# Refining a minibinder against a Campylobacter DUF4376 protein

The target is a DUF4376 domain-containing protein from Campylobacter anatolicus.

Target sequence: MKLYNIKDKKIEDIELININKSNMYVSFLNDDELVKNGYKRVVEEFYNGEINDSDEIIKEISQSETIYKITHKLKIKNLDELKEQKQKEFLEFFNKSIEKSTTNIEGIGQVDAGNQYLINISGLIAIAEHTNKNIDFMLANNEVVSLNLEQLNKVKAAIALKGAKLYQIKWRVFKDIKNAKTTDELNAISWSGEEIGVAQ

Starting binder: TEEIKAEILEIVEELLEELTEEEQEELRRLIEEFFTLIEEDNSEYGDAVFEIVEFLVEHREKFKKVDDEVDELIELLFELPERMMQ

Computed backbone of the complex, before any changes:
């Protein structure tokens, strides 16, 4: 039986101890009797989950008055740090890609759909409403077209739908990163500029 | 979180006034589905946001008097998932 020697601060494999000139089997002693004779009962809890080749098991020691407990845990080798790094890499890629995103509107053409273009279209709509005049608008190919209020609202709607699709991808990727339990799972998470920038 | 949900519901009530009974029921269903997915931390809440935005775009001609409210609703629909990721 494994017992923790309190004085010597080490674990010993002991079957018998001497008490009052008699050898006693330690298996017959309760926890308090063991402590009176200088020992704590050793309790080990093992890790029963999956282990990859790069994983490490660590020991955590805890003690009560009568128990010396060893808990074996999987060491998380910078998984949280790797997740944070991958989220940052994706966010930098996403922000750059959304600035270059485009969407096609039938009867008008291809328009830029980045965040600054959403702000710009709202301002143009306000001007068109105030002046009751068509607005010159630059397409993604640098052609200038004359748009009325109805057409400007179609552009705004198309930009809004593109934004919803792009953020759906962002939330998927962030969720996958958060849920990854191993470096292999984390490394399998991918994205592409084509998913975000879907140009026609 | 509960503040953003309350703001969403307040704006939705204004939009419902512009819709038919069938459209009102559909918008309420979409919003309830979104809230359920948010509370469950279910990755499908992104799909739910897209469906709501698609609904708003489909009926945009009905929202002419409340176009600022539509814009605000869309901002809130993005804000709630963004806060969950932090």
């Amino acid at each position: 039986m494994k017992l923790y020697n309190i004085k010597d601060k080490k674990i010993e494999d002991i079957e018998l101890i001497n008490i009052n000139k008699s050898n006693m089997y330690v298996s017959f002693l309760n926890d308090d009797e063991l402590v009176k004779n200088g020992y704590k009962r050793v309790v080990e809890e093992f890790y029963n989950g999956e282990i990859n080749d790069s994983d490490e098991i660590i020991k955590e020691i805890s003690q009560s008055e009568t128990i010396y407990k060893i808990t074996h845990k999987l060491k998380i080798k910078n998984l949280d740090e790797l997740k944070e790094q991958k989220q940052k890499e994706f966010l930098e890629f996403f922000n750059k890609s959304i600035e270059k995103s485009t969407t096609n509107i039938e009867g008008i053409g291809q328009v830029d759909a980045g965040n600054q273009y959403l702000i710009n279209i709202s301002g143009l709509i306000a001007i068109a409403e105030h002046t009751n005049k068509n607005i010159d608008f630059m397409l993604a190919n640098n052609e200038v077209v004359s748009l009325n209020l109805e057409q400007l609202n179609k552009v705004k709607a198309a930009i809004a739908l593109k934004g919803a699709k792009l953020y759906q991808i962002k939330w998927r990727v962030f969720k996958d990163i958060k849920n990854a339990k191993t470096t292999d799972e984390l490394n399998a998470i991918s994205w592409s500029g084509e998913e975000i920038g879907v140009a026609q | 979180t509960e503040e953003i949900k309350a703001e969403i519901l307040e704006i939705v009530e204004e939009l419902l006034e512009e819709l038919t009974e069938e459209e009102q029921e559909e918008l309420r269903r979409l919003i309830e589905e979104f809230f359920t997915l948010i509370e469950e931390d279910n990755s499908e809440y992104g799909d739910a946001v897209f469906e709501i935005v698609e609904f708003l775009v489909e009926h945009r001609e009905k929202f002419k008097k409340v176009d600022d409210e539509v814009d605000e609703l869309i901002e809130l629909l993005f804000e709630l998932p963004e806060r969950m990721m932090q």

Every structure and outcome described here comes from computation, and none has been measured.

## The face of binder helix 3

The first mutant changes the binder at two neighbouring positions, V49→A and F50→Y. Versus the starting design, it is predicted to bind worse. A49 still touches target W171, and Y50 lies against target L161, A164 and K165, as F50 does. Alanine may cover too little of the tryptophan, or the new hydroxyl may be costly to bury, but the pair cannot separate these effects. The starting design remains the current lead.

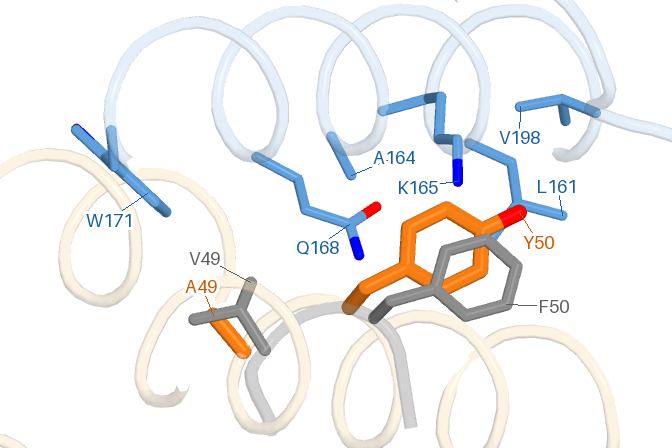
V49→A and F50→Y near target L161, A164, K165 and W171, with old side chains in gray, new ones in orange and target residues in blue. Throughout, dashed lines are the polar contacts of just the one model drawn; the discussion ignores those that don't recur across predictions.

My read on the prediction for F50→H alone is a probable loss in affinity. Histidine keeps the contacts with target A164 and K165 but gives up L161. A smaller, more polar ring seems a poorer partner for that leucine, and F50 stays.

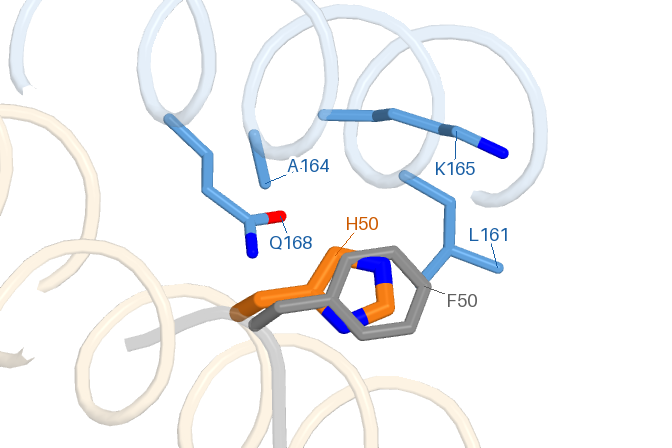
F50→H beside target L161, A164, K165 and Q168.

Following Y45→I in helix 3 and D67→I in helix 4, the binder is expected to hold the target more weakly. Y45 rests on target W171, whereas I45 finds no lasting partner. I67 removes a negative charge from beside the like-charged target E129, but only grazes that residue and K156. The lost aromatic contact may outweigh any relief from repulsion, though neither change is tested alone. Both are dropped.

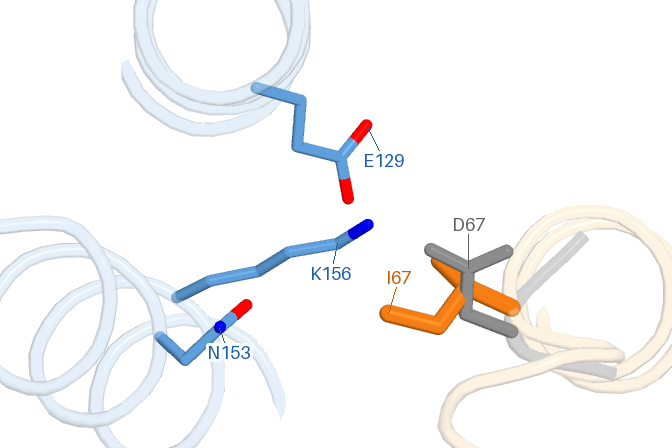
D67→I near target E129, N153 and K156.

## Along binder helix 4

For P81→N, the computed verdict is an impaired binder. Asparagine meets target W171, as proline does. Elsewhere, binder F50 gains a contact with target Q168, and binder E82 loses one with target Y167. These shifts do not clearly explain the result, although a polar amide may sit poorly against the tryptophan ring. The current lead keeps its proline.

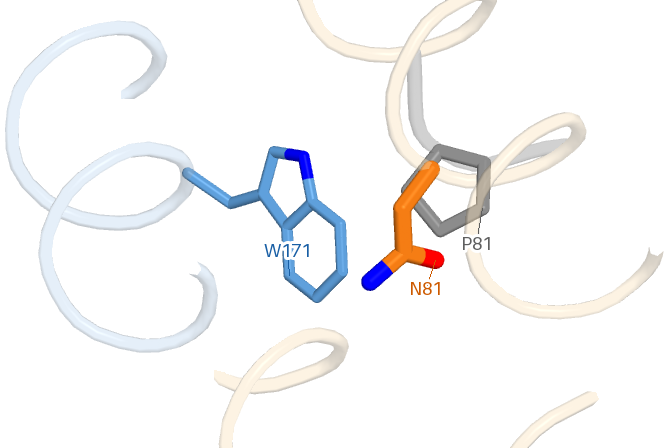
P81→N next to target W171.

Next come F78→W and P81→L together, and the result is modelled as a far looser binder than the current lead. F78 nestles against target G163, A164, Y167 and W171, with P81 also on W171. The mutant cannot be placed reliably on the target, so its contacts are unknown. Two enlarged side chains may overcrowd this patch, and neither is kept.

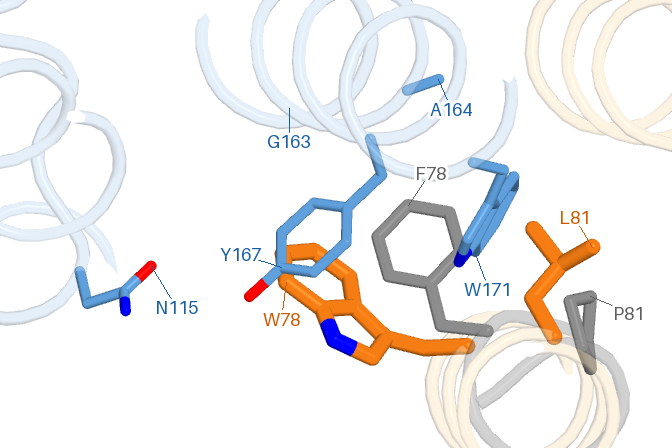
F78→W and P81→L laid onto the earlier design's pose, near target G163, A164, Y167 and W171.

Versus the current lead, E82→D is predicted to bind about equally well. The shorter acid retains the salt bridge to target K170 and the hydrogen bond to target W171, while losing its packing against Y167. This suggests that the polar interactions matter more here than glutamate's extra methylene. With no clear gain, E82 stays.

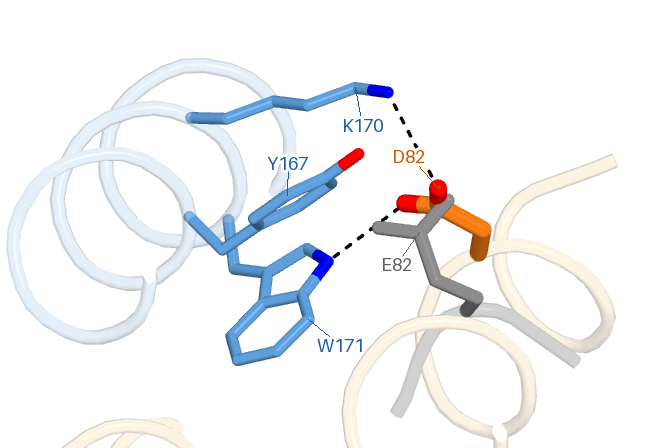
E82→D among target Y167, K170 and W171.

I read the prediction for D67→Q as probably no real difference. Neutral glutamine removes the like-charge pairing with target E129 and only brushes target K156. Such repulsion looks like an obvious thing to fix, yet here it appears to cost little. The change is not carried forward.

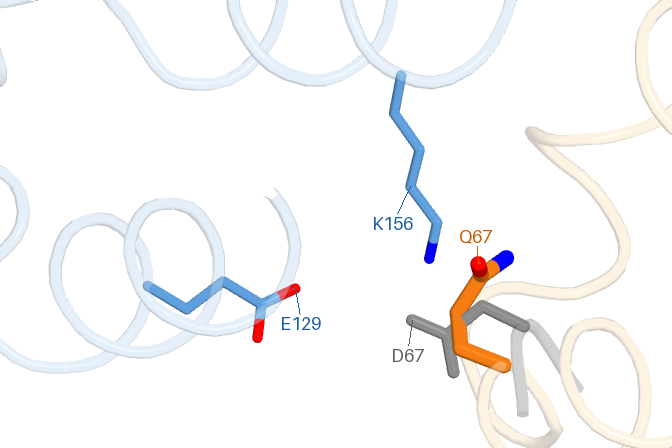
D67→Q with target E129 and K156.

## Around target A164 and Y167

Following V49→F in binder helix 3 and P81→D in helix 4, predicted binding is far weaker. Both original residues lean on target W171, and the mutant yields no trustworthy bound arrangement. A bulky ring could crowd the tryptophan, and a carboxylate could pay heavily for shedding water beside it. Either or both may be responsible, and the pair is discarded.

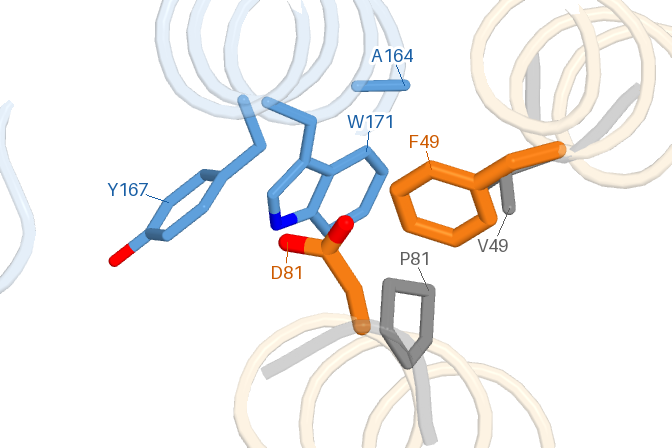
V49→F and P81→D superimposed on the earlier design's pose, with target A164, Y167 and W171.

The computed verdict on F78→Y is an improved binder. The ring still packs against target A164, Y167 and W171, and although the G163 contact goes, a hydrogen bond forms to the backbone of A164. A hydroxyl at an interface generally needs a partner to repay the cost of leaving water, and this one seems to find it. This mutant becomes the current lead.

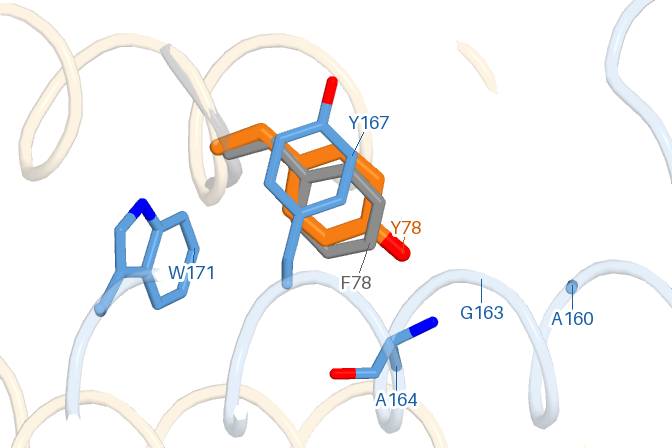
F78→Y beside target G163, A164, Y167 and W171.

The next mutant combines D71→F with Y78→F, both in helix 4, and is modelled as a far looser binder than the current lead. F71 trades a salt bridge with target K156 for packing on that lysine and target L118. F78 touches target G163 again, but loses Y167 and the hydrogen bond to A164. The previous mutant already shows that phenylalanine is less favored at 78, and the larger drop here suggests that replacing D71 adds a cost. D71 and Y78 both stay.

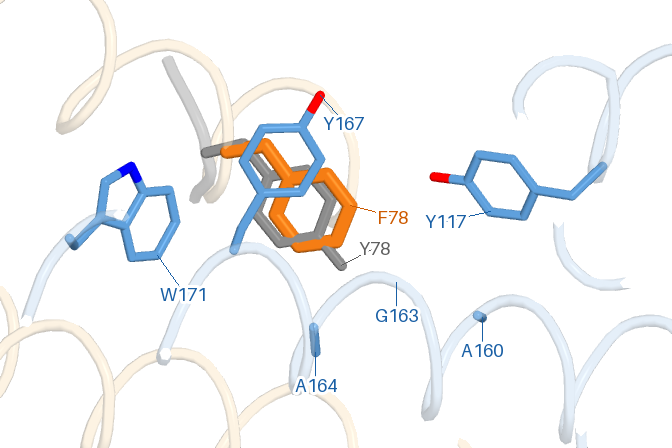
Y78→F near target G163, A164, Y167 and W171.

Versus the current lead, E82→M is predicted to bind far worse. Glutamate packs on target Y167, pairs with K170 and hydrogen-bonds to W171, while the methionine mutant has no dependable position on the target. Methionine offers similar length without the charge. Since the shorter aspartate is tolerated, the carboxylate is probably what counts, and E82 is retained.

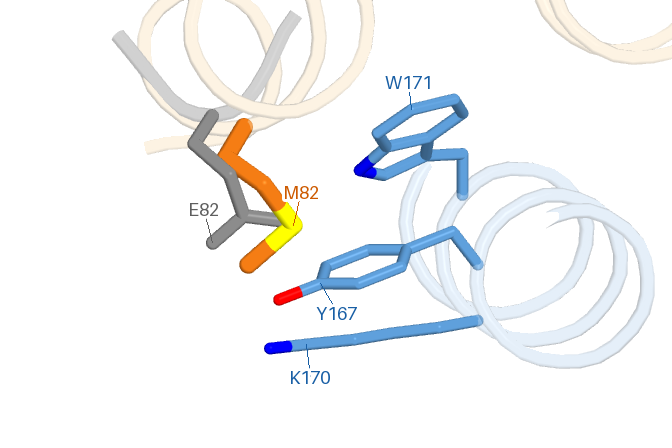
E82→M laid onto the earlier design's pose, with target Y167, K170 and W171.

## The binder loop and the surroundings of target W171

My read on the modelling of D41→W, in the binder's loop, is a probable large loss in affinity. In the current lead, D41 forms salt bridges with target K175 and K178, plus a backbone hydrogen bond to K175. With tryptophan, no convincing complex emerges. Lost charge pairing is a plausible cause, though added bulk may contribute. D41 stays.

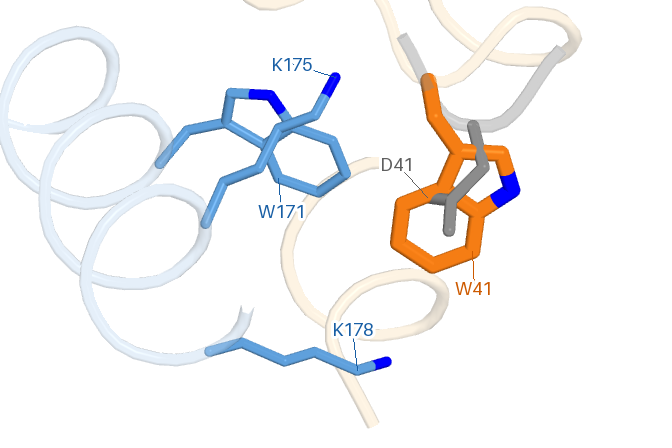
D41→W near target W171, K175 and K178.

Following S43→I in the same loop, the binder is expected to hold the target about as strongly as before. Serine touches only target K175, while isoleucine also reaches W171 and R172. The wider footprint brings no clear benefit, a reminder that contacts alone do not settle an outcome. The current lead is unchanged.

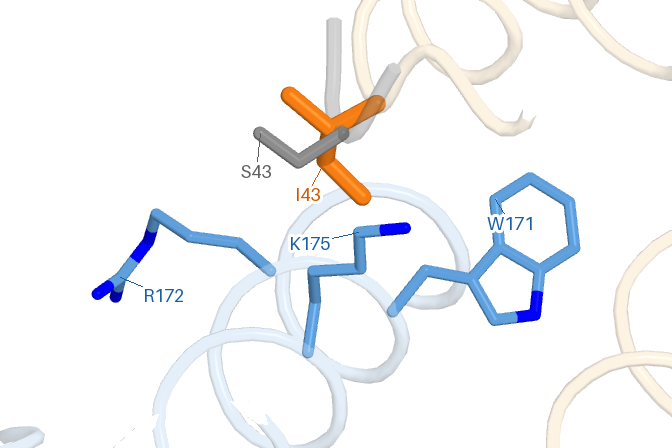
S43→I beside target W171, R172 and K175.

For D41→F with Y45→S, the computed verdict is a severely impaired binder. F41 loses the salt bridges and backbone hydrogen bond, merely skimming target W171, K175 and K178. S45 scarcely reaches W171, and binder Y78 also loses contact with it. The blame cannot be divided, but the result fits the earlier hints that 41 favors an acid and 45 an aromatic ring. Neither change is kept.

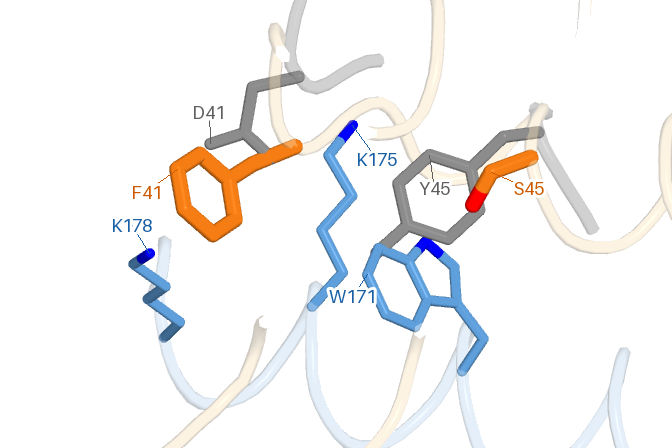
D41→F and Y45→S with target W171, K175 and K178.

Now consider Y45→F in helix 3 with M85→L near the end of helix 4, modelled as about as tight a binder as the current lead. F45 preserves the contact with target W171, and L85 covers target W171 and F174 as methionine does. Binder R60 also picks up target A157. The tyrosine hydroxyl and the methionine sulfur appear dispensable, at least in combination, but the changes are not adopted.

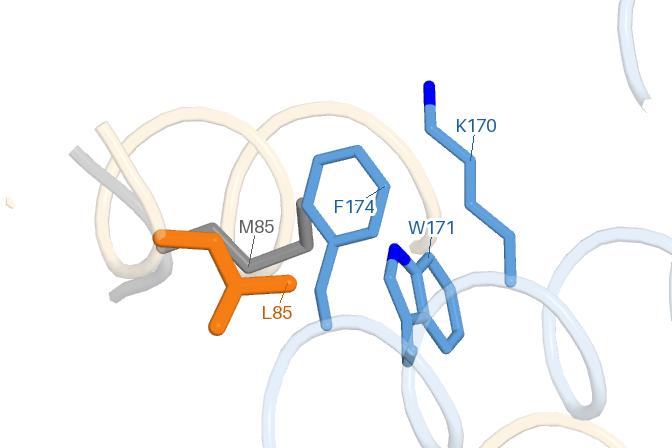
M85→L beside target K170, W171 and F174.

Versus the current lead, the mutant carrying S43→A in the loop and P81→G in helix 4 is predicted to bind better. A43 rests on target K175 as serine does, while G81 has only a glancing contact with target W171, where proline packs. Binder D41 loses its backbone hydrogen bond to K175, and binder Y78 its contact with W171. These contacts do not explain the gain. Removing proline might let the helix settle differently, but neither change is isolated. Both are carried forward.

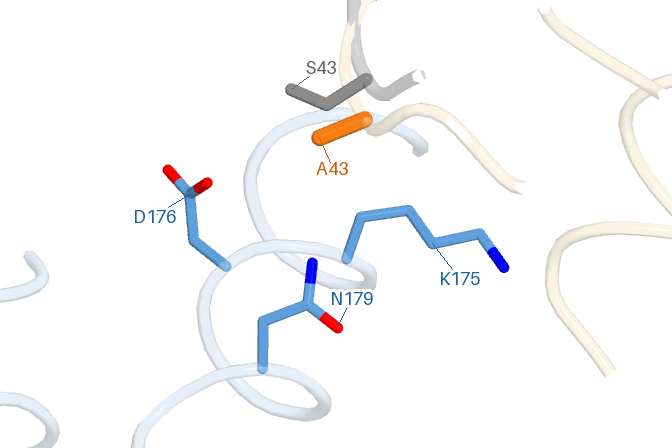
S43→A near target K175, D176 and N179.

## The whole interface

The best design overall carries S43→A, F78→Y and P81→G. It is predicted to bind far better than the starting design, and its interface is modelled with confidence.

Final binder: TEEIKAEILEIVEELLEELTEEEQEELRRLIEEFFTLIEEDNAEYGDAVFEIVEFLVEHREKFKKVDDEVDELIELLYELGERMMQ

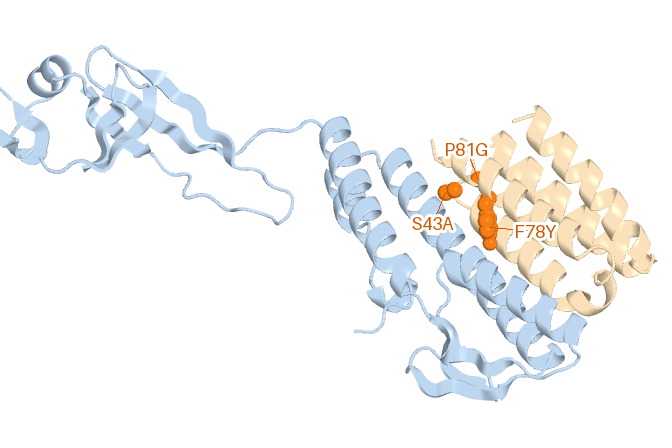
The final complex, with the target in pale blue, the binder in pale orange and the side chains that differ from the start as orange spheres.

The predictions favor a binder that lays nonpolar side chains along the target's helical surface from A157 to F174. The clearest single gain is tyrosine at binder position 78, which combines ring packing with a hydrogen bond to the backbone of target A164. Phenylalanine is the preferred residue among those tried at 50, beside target L161, while binder V53 and V57 extend the packing but remain untested. Around target W171, the favored designs have an aromatic ring at 45, valine at 49 and methionine or leucine at 85. Alanine at 43 and glycine at 81 are favored as a pair.

Around this core, the predictions favor acids facing the target's lysines: binder D41 for K175, D71 for K156, and glutamate or aspartate at 82 for K170. The evidence for D71 is less direct, since it comes from a double mutant. Binder positions 43 and 67 appear more forgiving.

The main thing to avoid is a hydrophobic replacement for the acid at 41, 71 or 82, since every mutant containing one is predicted to bind far worse. The predictions also disfavor histidine at 50, asparagine at 81, the pairs that remove the ring at 45, and the pairs that combine extra bulk at 49 or 78 with aspartate or leucine at 81.